Client: My target is a predicted Jab1/MPN domain metalloprotease from Acidilobus: MRSLVIGRGLAEHLRMLSMGRSEETGLCLGIGNRVLALEPAENVLRSPTEFMANPLDIVAGYAVAENLGVEVVALYHTHPGGLPVPSDKDAEGMRLWPLPWIIASRSGLRAWVLSNDAPEEIAIEIV

My starting nanobody is: QVQLQESGGGLVQAGGSLRLSCAASGRAISDFAVGWFRQAPGKEREFVTAIFGSRGITNYADSVKGRFTISRDNAKNTAYLQMNSLKPEDTAVYYCAGVDGRLDSSGKMRLYWGQGTQVTVSS

Co-folded model of the target and the binder:
């Protein structure tokens, strides 16, 4: 079973981002399954397939990770006023970018992977 | 083993055109978010363009919009960068880069770089 590990301070930061006025998104940088930093991506497109397929943010974010000597371990996405559950549009984006996704909302953080072409929740450990 | 190999660089006069190629091996080119970066002497490597997905979604840096076009040919397992109306400021080493859209055994998508190809635009 796949899981992610994230520090309490960073998890709180994601929760605070989810309480803002607009959706926030980006890459989770780290080592192994541990998230160590966030690399924000510009959310210029409102569709997960258009945003998640904006190659500037994704390819550039991987280049940032390499320069820092870390890896991209997940994507993050916030749902202001929503639930930490993938929408149908999020699921479309997960098919294009099949690494784990952390979805944050006011109610908390939940992590998801694509399994049999559908989102499946995985454990997220806050340490 | 996954590799990306650039070709097509060279010397060209301003206003001219070049076509760069990025041949993939070890994986299908359609499995990558494929992009081009360039690095001029004394400058940081900068993003130029990328293409991904079955629909071929693209994005371009502002400095190249309308002059450069990214495309791919899945049968030849190759991505292309068509560079038109070249300017001296386009002079750089051009690198093909790809983020593999399939997860490795650790559940990660990996970034791969080509070795680079020199483009020199003379006035």
């Amino acid at each position: 079973m796949r899981s992610l590990v994230i520090g309490r301070g960073l998890a709180e930061h994601l929760r605070m981002l989810s309480m803002g006025r607009s959706e926030e998104t980006g890459l989770c940088l780290g080592i192994g399954n541990r998230v160590l930093a966030l690399e924000p991506a510009e959310n210029v497109l409102r569709s997960p397939t258009e945003f998640m397929a904006n190659p500037l943010d994704i390819v550039a974010g991987y280049a940032v990770a390499e320069n820092l000597g870390v890896e991209v371990v997940a994507l993050y996405h916030t749902h202001p006023g929503g639930l930490p559950v993938p929408s149908d549009k999020d699921a479309e984006g997960m098919r294009l970018w099949p690494l784990p996704w952390i979805i944050a909302s006011r109610s908390g953080l939940r992590a998801w992977v694509l399994s049999n072409d559908a989102p499946e929740e995985i454990a997220i450990e806050i340490v | 083993q996954v590799q990306l190999q650039e070709s097509g660089g060279g010397l060209v006069q301003a206003g001219g055109s070049l076509r760069l190629s990025c041949a993939a091996s070890g994986r299908a080119i359609s499995d990558f978010a494929v992009g081009w970066f360039r690095q001029a002497p004394g400058k940081e490597r900068e993003f130029v363009t990328a293409i991904f997905g079955s629909r071929g979604i693209t994005n371009y840096a502002d400095s190249v919009k309308g002059r450069f076009t990214i495309s791919r040919d899945n049968a030849k397992n190759t991505a292309y960068l068509q560079m038109n109306s070249l300017k001296p400021e386009d002079t750089a080493v051009y690198y093909c880069a790809g983020v593999d859209g399939r997860l490795d055994s650790s559940g990660k998508m990996r970034l791969y770089w080509g070795q680079g190809t020199q483009v020199t635009v003379s006035s």

Where do they meet?

Consultant: At a largely nonpolar target surface formed by helical Pro55, Leu56, Val59 and Tyr62 and the stretch from Leu96 to Leu99, with polar Asn54, Glu66 and Glu71 alongside. Numbering runs sequentially along each chain, without an antibody scheme. All structures here are modelled, and the binding effects are computed from them rather than measured.

Client: Would you expect changing the binder's Lys108 to Asn to loosen its hold?

Consultant: Yes, the predicted hold loosens greatly. In CDR3, Lys108 forms a salt bridge with target Glu71, hydrogen bonds to the Gly32 backbone and rests against Val73. Asparagine is shorter and uncharged, so it probably cannot do the same work, though the variant has no reliable placement to inspect. The starting design remains the incumbent, our best so far.

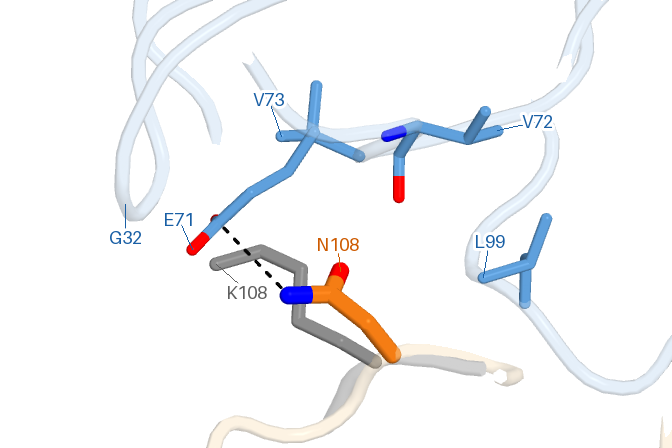
Lys108 to Asn near target Gly32, Glu71 and Val73, with the old side chain gray, the new one orange and target residues blue. Dashes in these pictures mark polar contacts in a single prediction; the text counts only contacts that most of the models share.

Client: Does Arg110 to Lys strengthen or weaken the complex?

Consultant: Neither, by the prediction. Both side chains are positive, and neither keeps a steady contact with the target. Binder Trp113 gains a contact with target Ala63, to no evident benefit, so the incumbent stays.

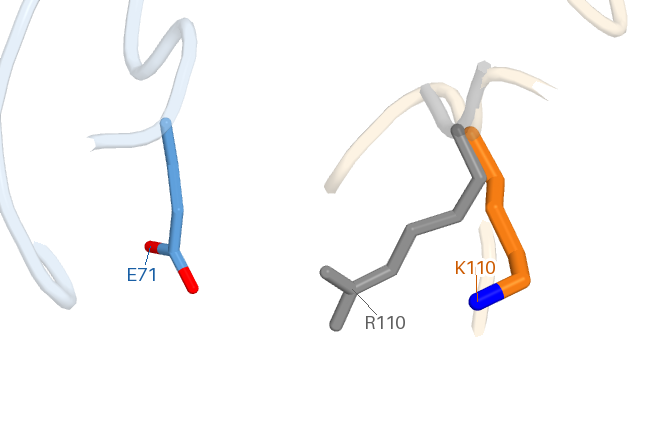
Arg110 to Lys, shown with target Glu71.

Client: Judge the variant with Met109 to Ser and Leu111 to Tyr: does binding drop?

Consultant: Yes, predicted binding drops. Met109 nestles among target Tyr62, Trp97, Pro98 and Leu99, and Leu111 also leans on Tyr62. The variant's position is uncertain. Serine may leave a gap, or tyrosine may crowd the helix, but this round cannot separate the two. Neither is kept.

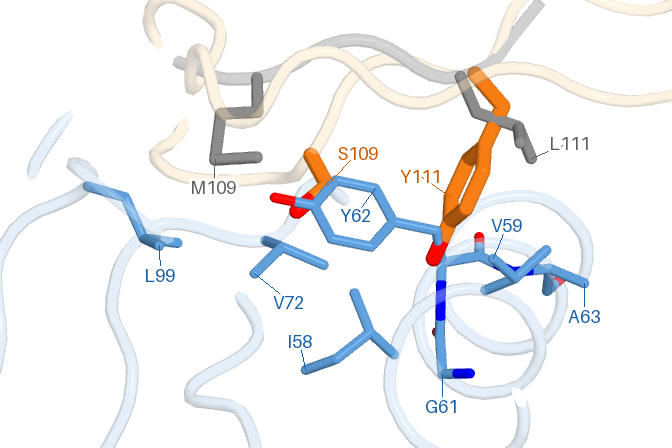
Met109 to Ser and Leu111 to Tyr, laid onto the earlier pose near target Val59, Tyr62 and Leu99.

Client: Could Ala33 to Asp with Gly107 to Glu weaken the interaction?

Consultant: Yes, it is predicted to weaken sharply. Ala33 in CDR1 touches target Trp97, while the backbone of Gly107 in CDR3 hydrogen bonds to target Arg2. No dependable arrangement emerges for the variant. Burying a charge beside tryptophan could be costly, as could losing glycine's flexibility. Both changes are dropped.

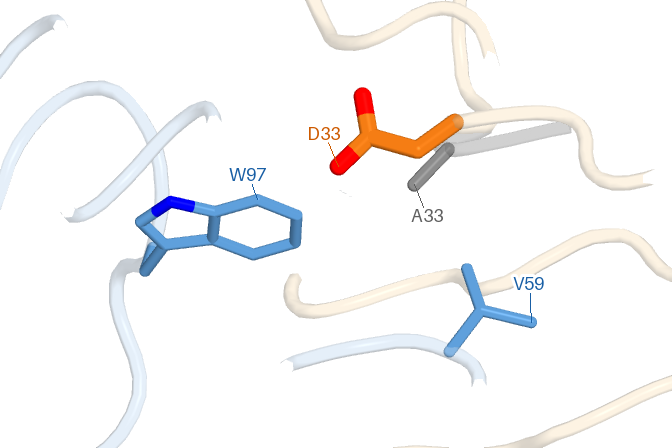
Ala33 to Asp, overlaid on the earlier pose beside target Val59 and Trp97.

Client: Would Phe52 to Tyr tighten or loosen the grip?

Consultant: Tighten it, in the model. This CDR2 ring lies against target Leu96 and Trp97. Tyrosine preserves both contacts and adds a hydrogen bond to the Leu96 backbone, a plausible source of the gain, since its hydroxyl offers a polar partner without giving up the ring. The Tyr52 design becomes the incumbent.

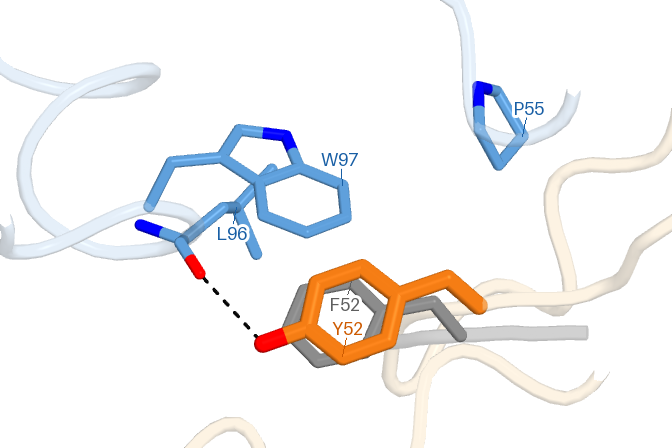
Phe52 to Tyr beside target Pro55, Leu96 and Trp97.

Client: Is Val99 to Thr likely to hurt the interaction?

Consultant: Yes, the expected damage is large. The binder's Val99, in CDR3, sits against target Val59 and Tyr62. Threonine has nearly the same shape but replaces a methyl with a hydroxyl, which probably pays for shedding water in this nonpolar spot. The variant cannot be placed with confidence, and valine stays.

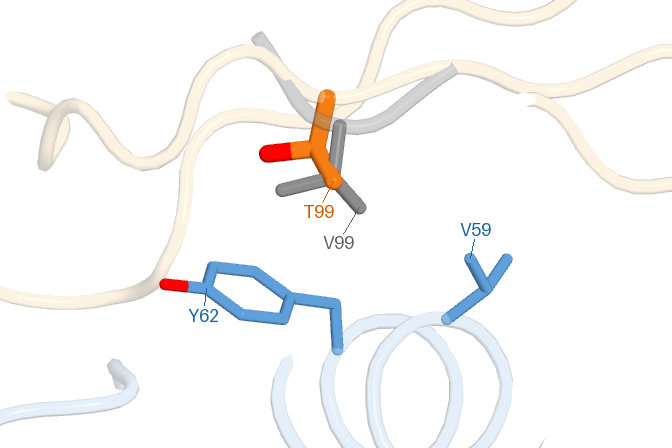
Val99 to Thr, superimposed on the earlier pose with target Val59 and Tyr62.

Client: Would you expect Ala50 to Ile with Arg55 to Leu to loosen the hold?

Consultant: Yes, the computed hold is far looser. Both lie in CDR2, where Ala50 meets target Pro55 and Arg55 only grazes target Met52. Isoleucine may be too bulky for alanine's space, but with two changes and no trustworthy structure, that is conjecture. The incumbent stands.

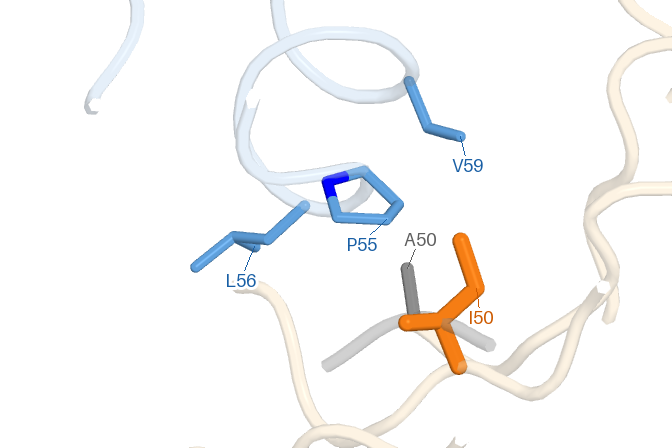
Ala50 to Ile near target Pro55, Leu56 and Val59.

Client: Does Ala33 to Pro with Asn59 to Ala strengthen or weaken the complex?

Consultant: Weakens it, according to the prediction. Pro33 keeps the contact with target Trp97 and adds Val59. In CDR2, Ala59 still touches target Leu56 but gives up asparagine's hydrogen bond and packing with Asn54.

Elsewhere, binder Tyr52 loses its hydrogen bond and Ile57 leaves target Pro55, while binder Val99 gains target Trp97 and Leu111 trades target Glu66 for Ala63. The new packing may not repay two lost hydrogen bonds. Neither change carries forward.

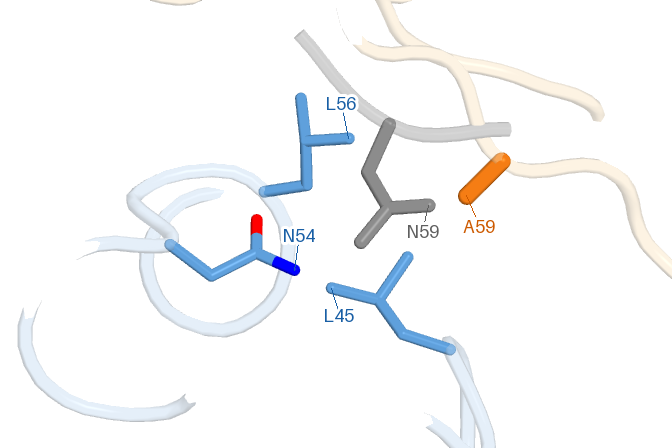
Asn59 to Ala beside target Asn54 and Leu56.

Client: Judge Tyr52 to Leu with Ile57 to Tyr: does binding drop?

Consultant: Yes, modelled binding drops. Leu52 touches target Pro55, Leu96 and Trp97, but its side chain cannot hydrogen bond to the Leu96 backbone. Nearby in CDR2, Tyr57 retains isoleucine's contact with target Met52 and loses the one with Pro55. Either loss could matter, despite a new contact between binder Leu111 and target Ala63. The incumbent is unchanged.

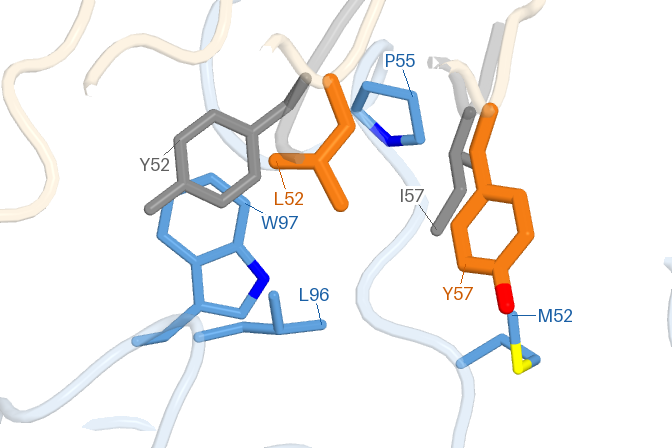
Tyr52 to Leu and Ile57 to Tyr with target Met52, Pro55, Leu96 and Trp97.

Client: Could Ser54 to Pro weaken the interaction?

Consultant: Unlikely; it is predicted to strengthen it. Ser54 has no lasting target contact, and proline merely brushes target Leu96, so the contacts explain little. Proline restricts the backbone and may steady CDR2 in a suitable shape. Pro54 joins Tyr52 in the incumbent.

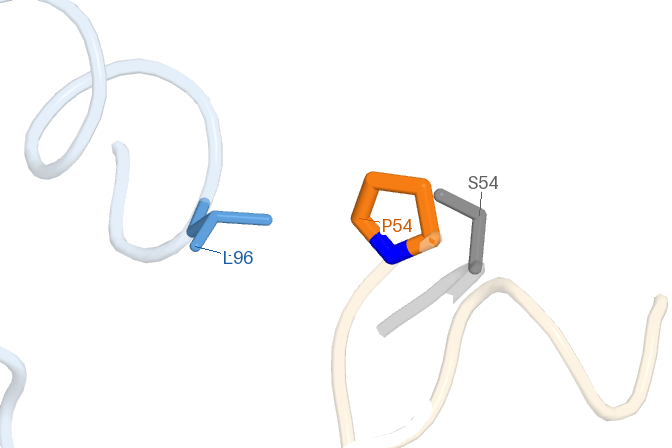
Ser54 to Pro near target Leu96.

Client: Would Arg55 to Gly with Gly101 to Arg tighten or loosen the grip?

Consultant: Tighten it, by the computation. Binder position 55 makes no steady contact before or after. In CDR3, Gly101 only skims target Pro98, whereas Arg101 hydrogen bonds to the Leu96 backbone and lies against Trp97. Arginine's long chain and hydrogen-bonding tip suit that combination, making it the more visible explanation, although Gly55 could contribute through loop shape. Both enter the incumbent.

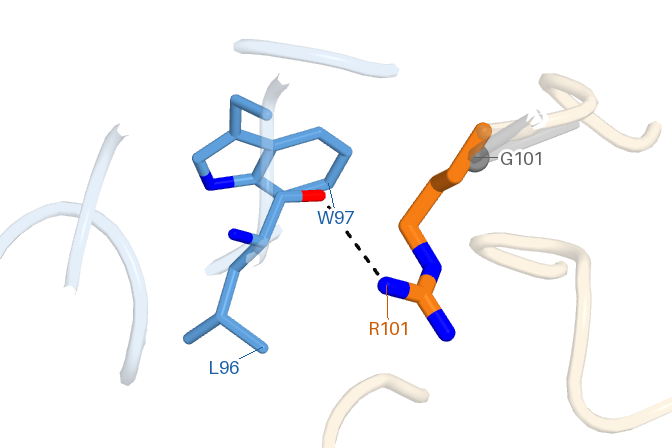
Gly101 to Arg beside target Leu96 and Trp97.

Client: Is Ile57 to Glu likely to hurt the interaction?

Consultant: No, the predicted interaction stays about the same. Ile57 now touches target Ala53 and Pro55, and glutamate holds neither contact. Meanwhile, binder Phe37 gains packing with target Ala60, and Arg101 with target Leu96. These may compensate, or isoleucine's contacts may count for little. The incumbent keeps Ile57.

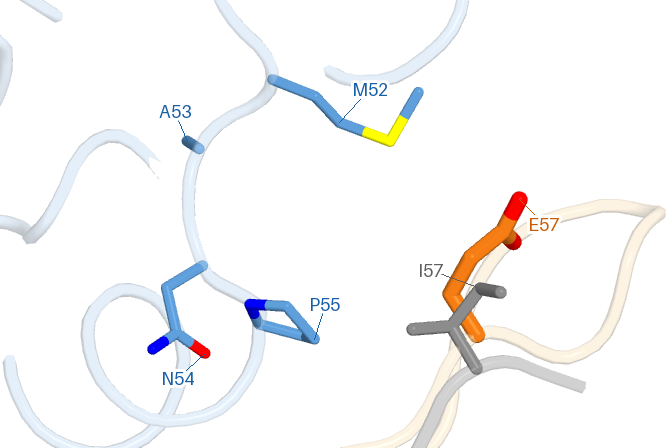
Ile57 to Glu alongside target Met52, Ala53, Asn54 and Pro55.

Client: Would you expect Met109 to Glu with Leu111 to Pro to loosen the hold?

Consultant: Yes, the modelled hold loosens severely. In the incumbent, Met109 contacts target Tyr62, Trp97 and Leu99, and Leu111 contacts Tyr62 and Glu66. The variant finds no convincing placement. Glutamate would bring charge into a nonpolar cluster, and proline could distort CDR3; either might be responsible. Both are discarded.

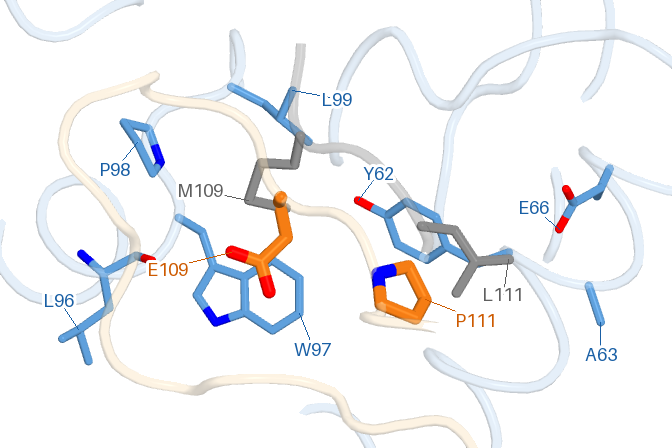
Met109 to Glu and Leu111 to Pro near target Tyr62, Glu66, Trp97 and Leu99.

Client: Does Tyr52 to Val with Gly107 to Tyr strengthen or weaken the complex?

Consultant: Strengthens it, in the prediction. Val52 touches the same target residues as tyrosine: Pro55, Leu96 and Trp97. By now Tyr52 no longer hydrogen bonds to the Leu96 backbone, which binder Arg101 engages, so its hydroxyl may be dispensable. Tyr107 lightly touches target Arg2 and Pro100, where glycine now only grazes Pro100, and binder Phe37 gains target Ala60. These modest differences do not clearly explain the gain or assign it to either change. The pair carries forward.

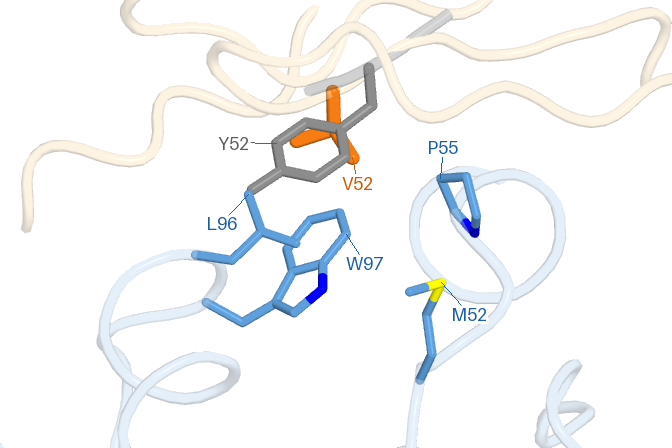
Tyr52 to Val with target Pro55, Leu96 and Trp97.

Client: Judge the Ala50 to Asp variant: does binding drop?

Consultant: Yes, it is expected to drop. Ala50 fits against target Pro55, Leu56 and Val59. Aspartate still touches Pro55 and Val59 and even hydrogen bonds to the Leu56 backbone. However, binder Phe37 and Phe47 both lose target Ala60, and Asn59 loses its packing with target Asn54. One hydrogen bond probably cannot pay for a larger, charged group in this snug, nonpolar place. Alanine stays.

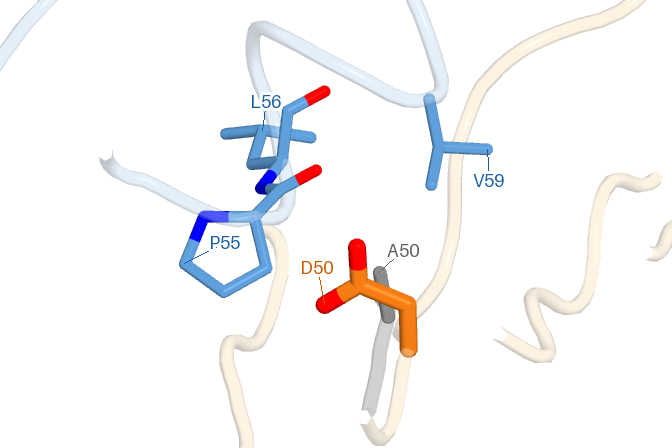
Ala50 to Asp among target Pro55, Leu56 and Val59.

Client: Which design comes out best?

Consultant: The one carrying Phe52 to Val, Ser54 to Pro, Arg55 to Gly, Gly101 to Arg and Gly107 to Tyr. Its predicted binding is far better than the starting design's, and its interface is modelled with confidence.

Its sequence is: QVQLQESGGGLVQAGGSLRLSCAASGRAISDFAVGWFRQAPGKEREFVTAIVGPGGITNYADSVKGRFTISRDNAKNTAYLQMNSLKPEDTAVYYCAGVDRRLDSSYKMRLYWGQGTQVTVSS

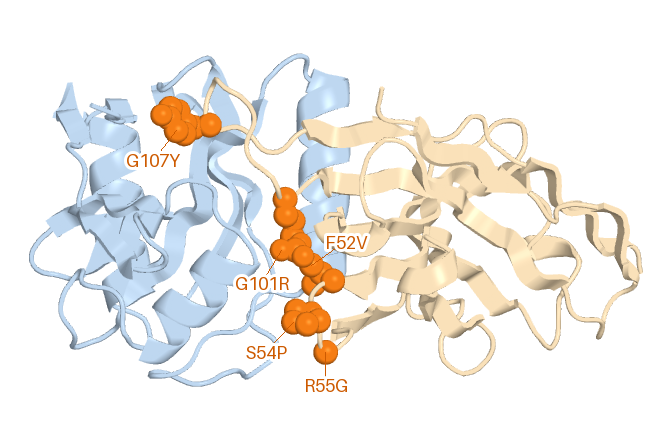
The whole final complex, with the target pale blue, the binder pale orange and side chains that differ from the start as orange spheres.

Client: What does this target want from a binder?

Consultant: The predictions favor a closely fitted nonpolar core. On the binder, that means small Ala33 and Ala50, with Val99, Met109 and Leu111 gathered around target Tyr62. Position 52 suits a side chain that packs against target Leu96 and Trp97, with the best choice apparently depending on the surrounding design. Binder Phe37, Phe47 and Leu103 extend the packing, though no round tests them.

Around that core, they favor specific polar partners: a long, positive Lys108 for target Glu71, Arg101 for the target's Leu96 backbone, and Asn59 for target Asn54. The untested Trp113 adds a hydrogen bond to target Glu66. Proline is favored at binder position 54, perhaps for loop shape, while positions 57 and 110 tolerate glutamate and lysine respectively.

The predictions most clearly disfavor a hydroxyl at binder position 99, a negative charge at 50 and a short, neutral residue at 108. Paired changes also caution against bulk at 50, charge at 33 and polar residues at 109.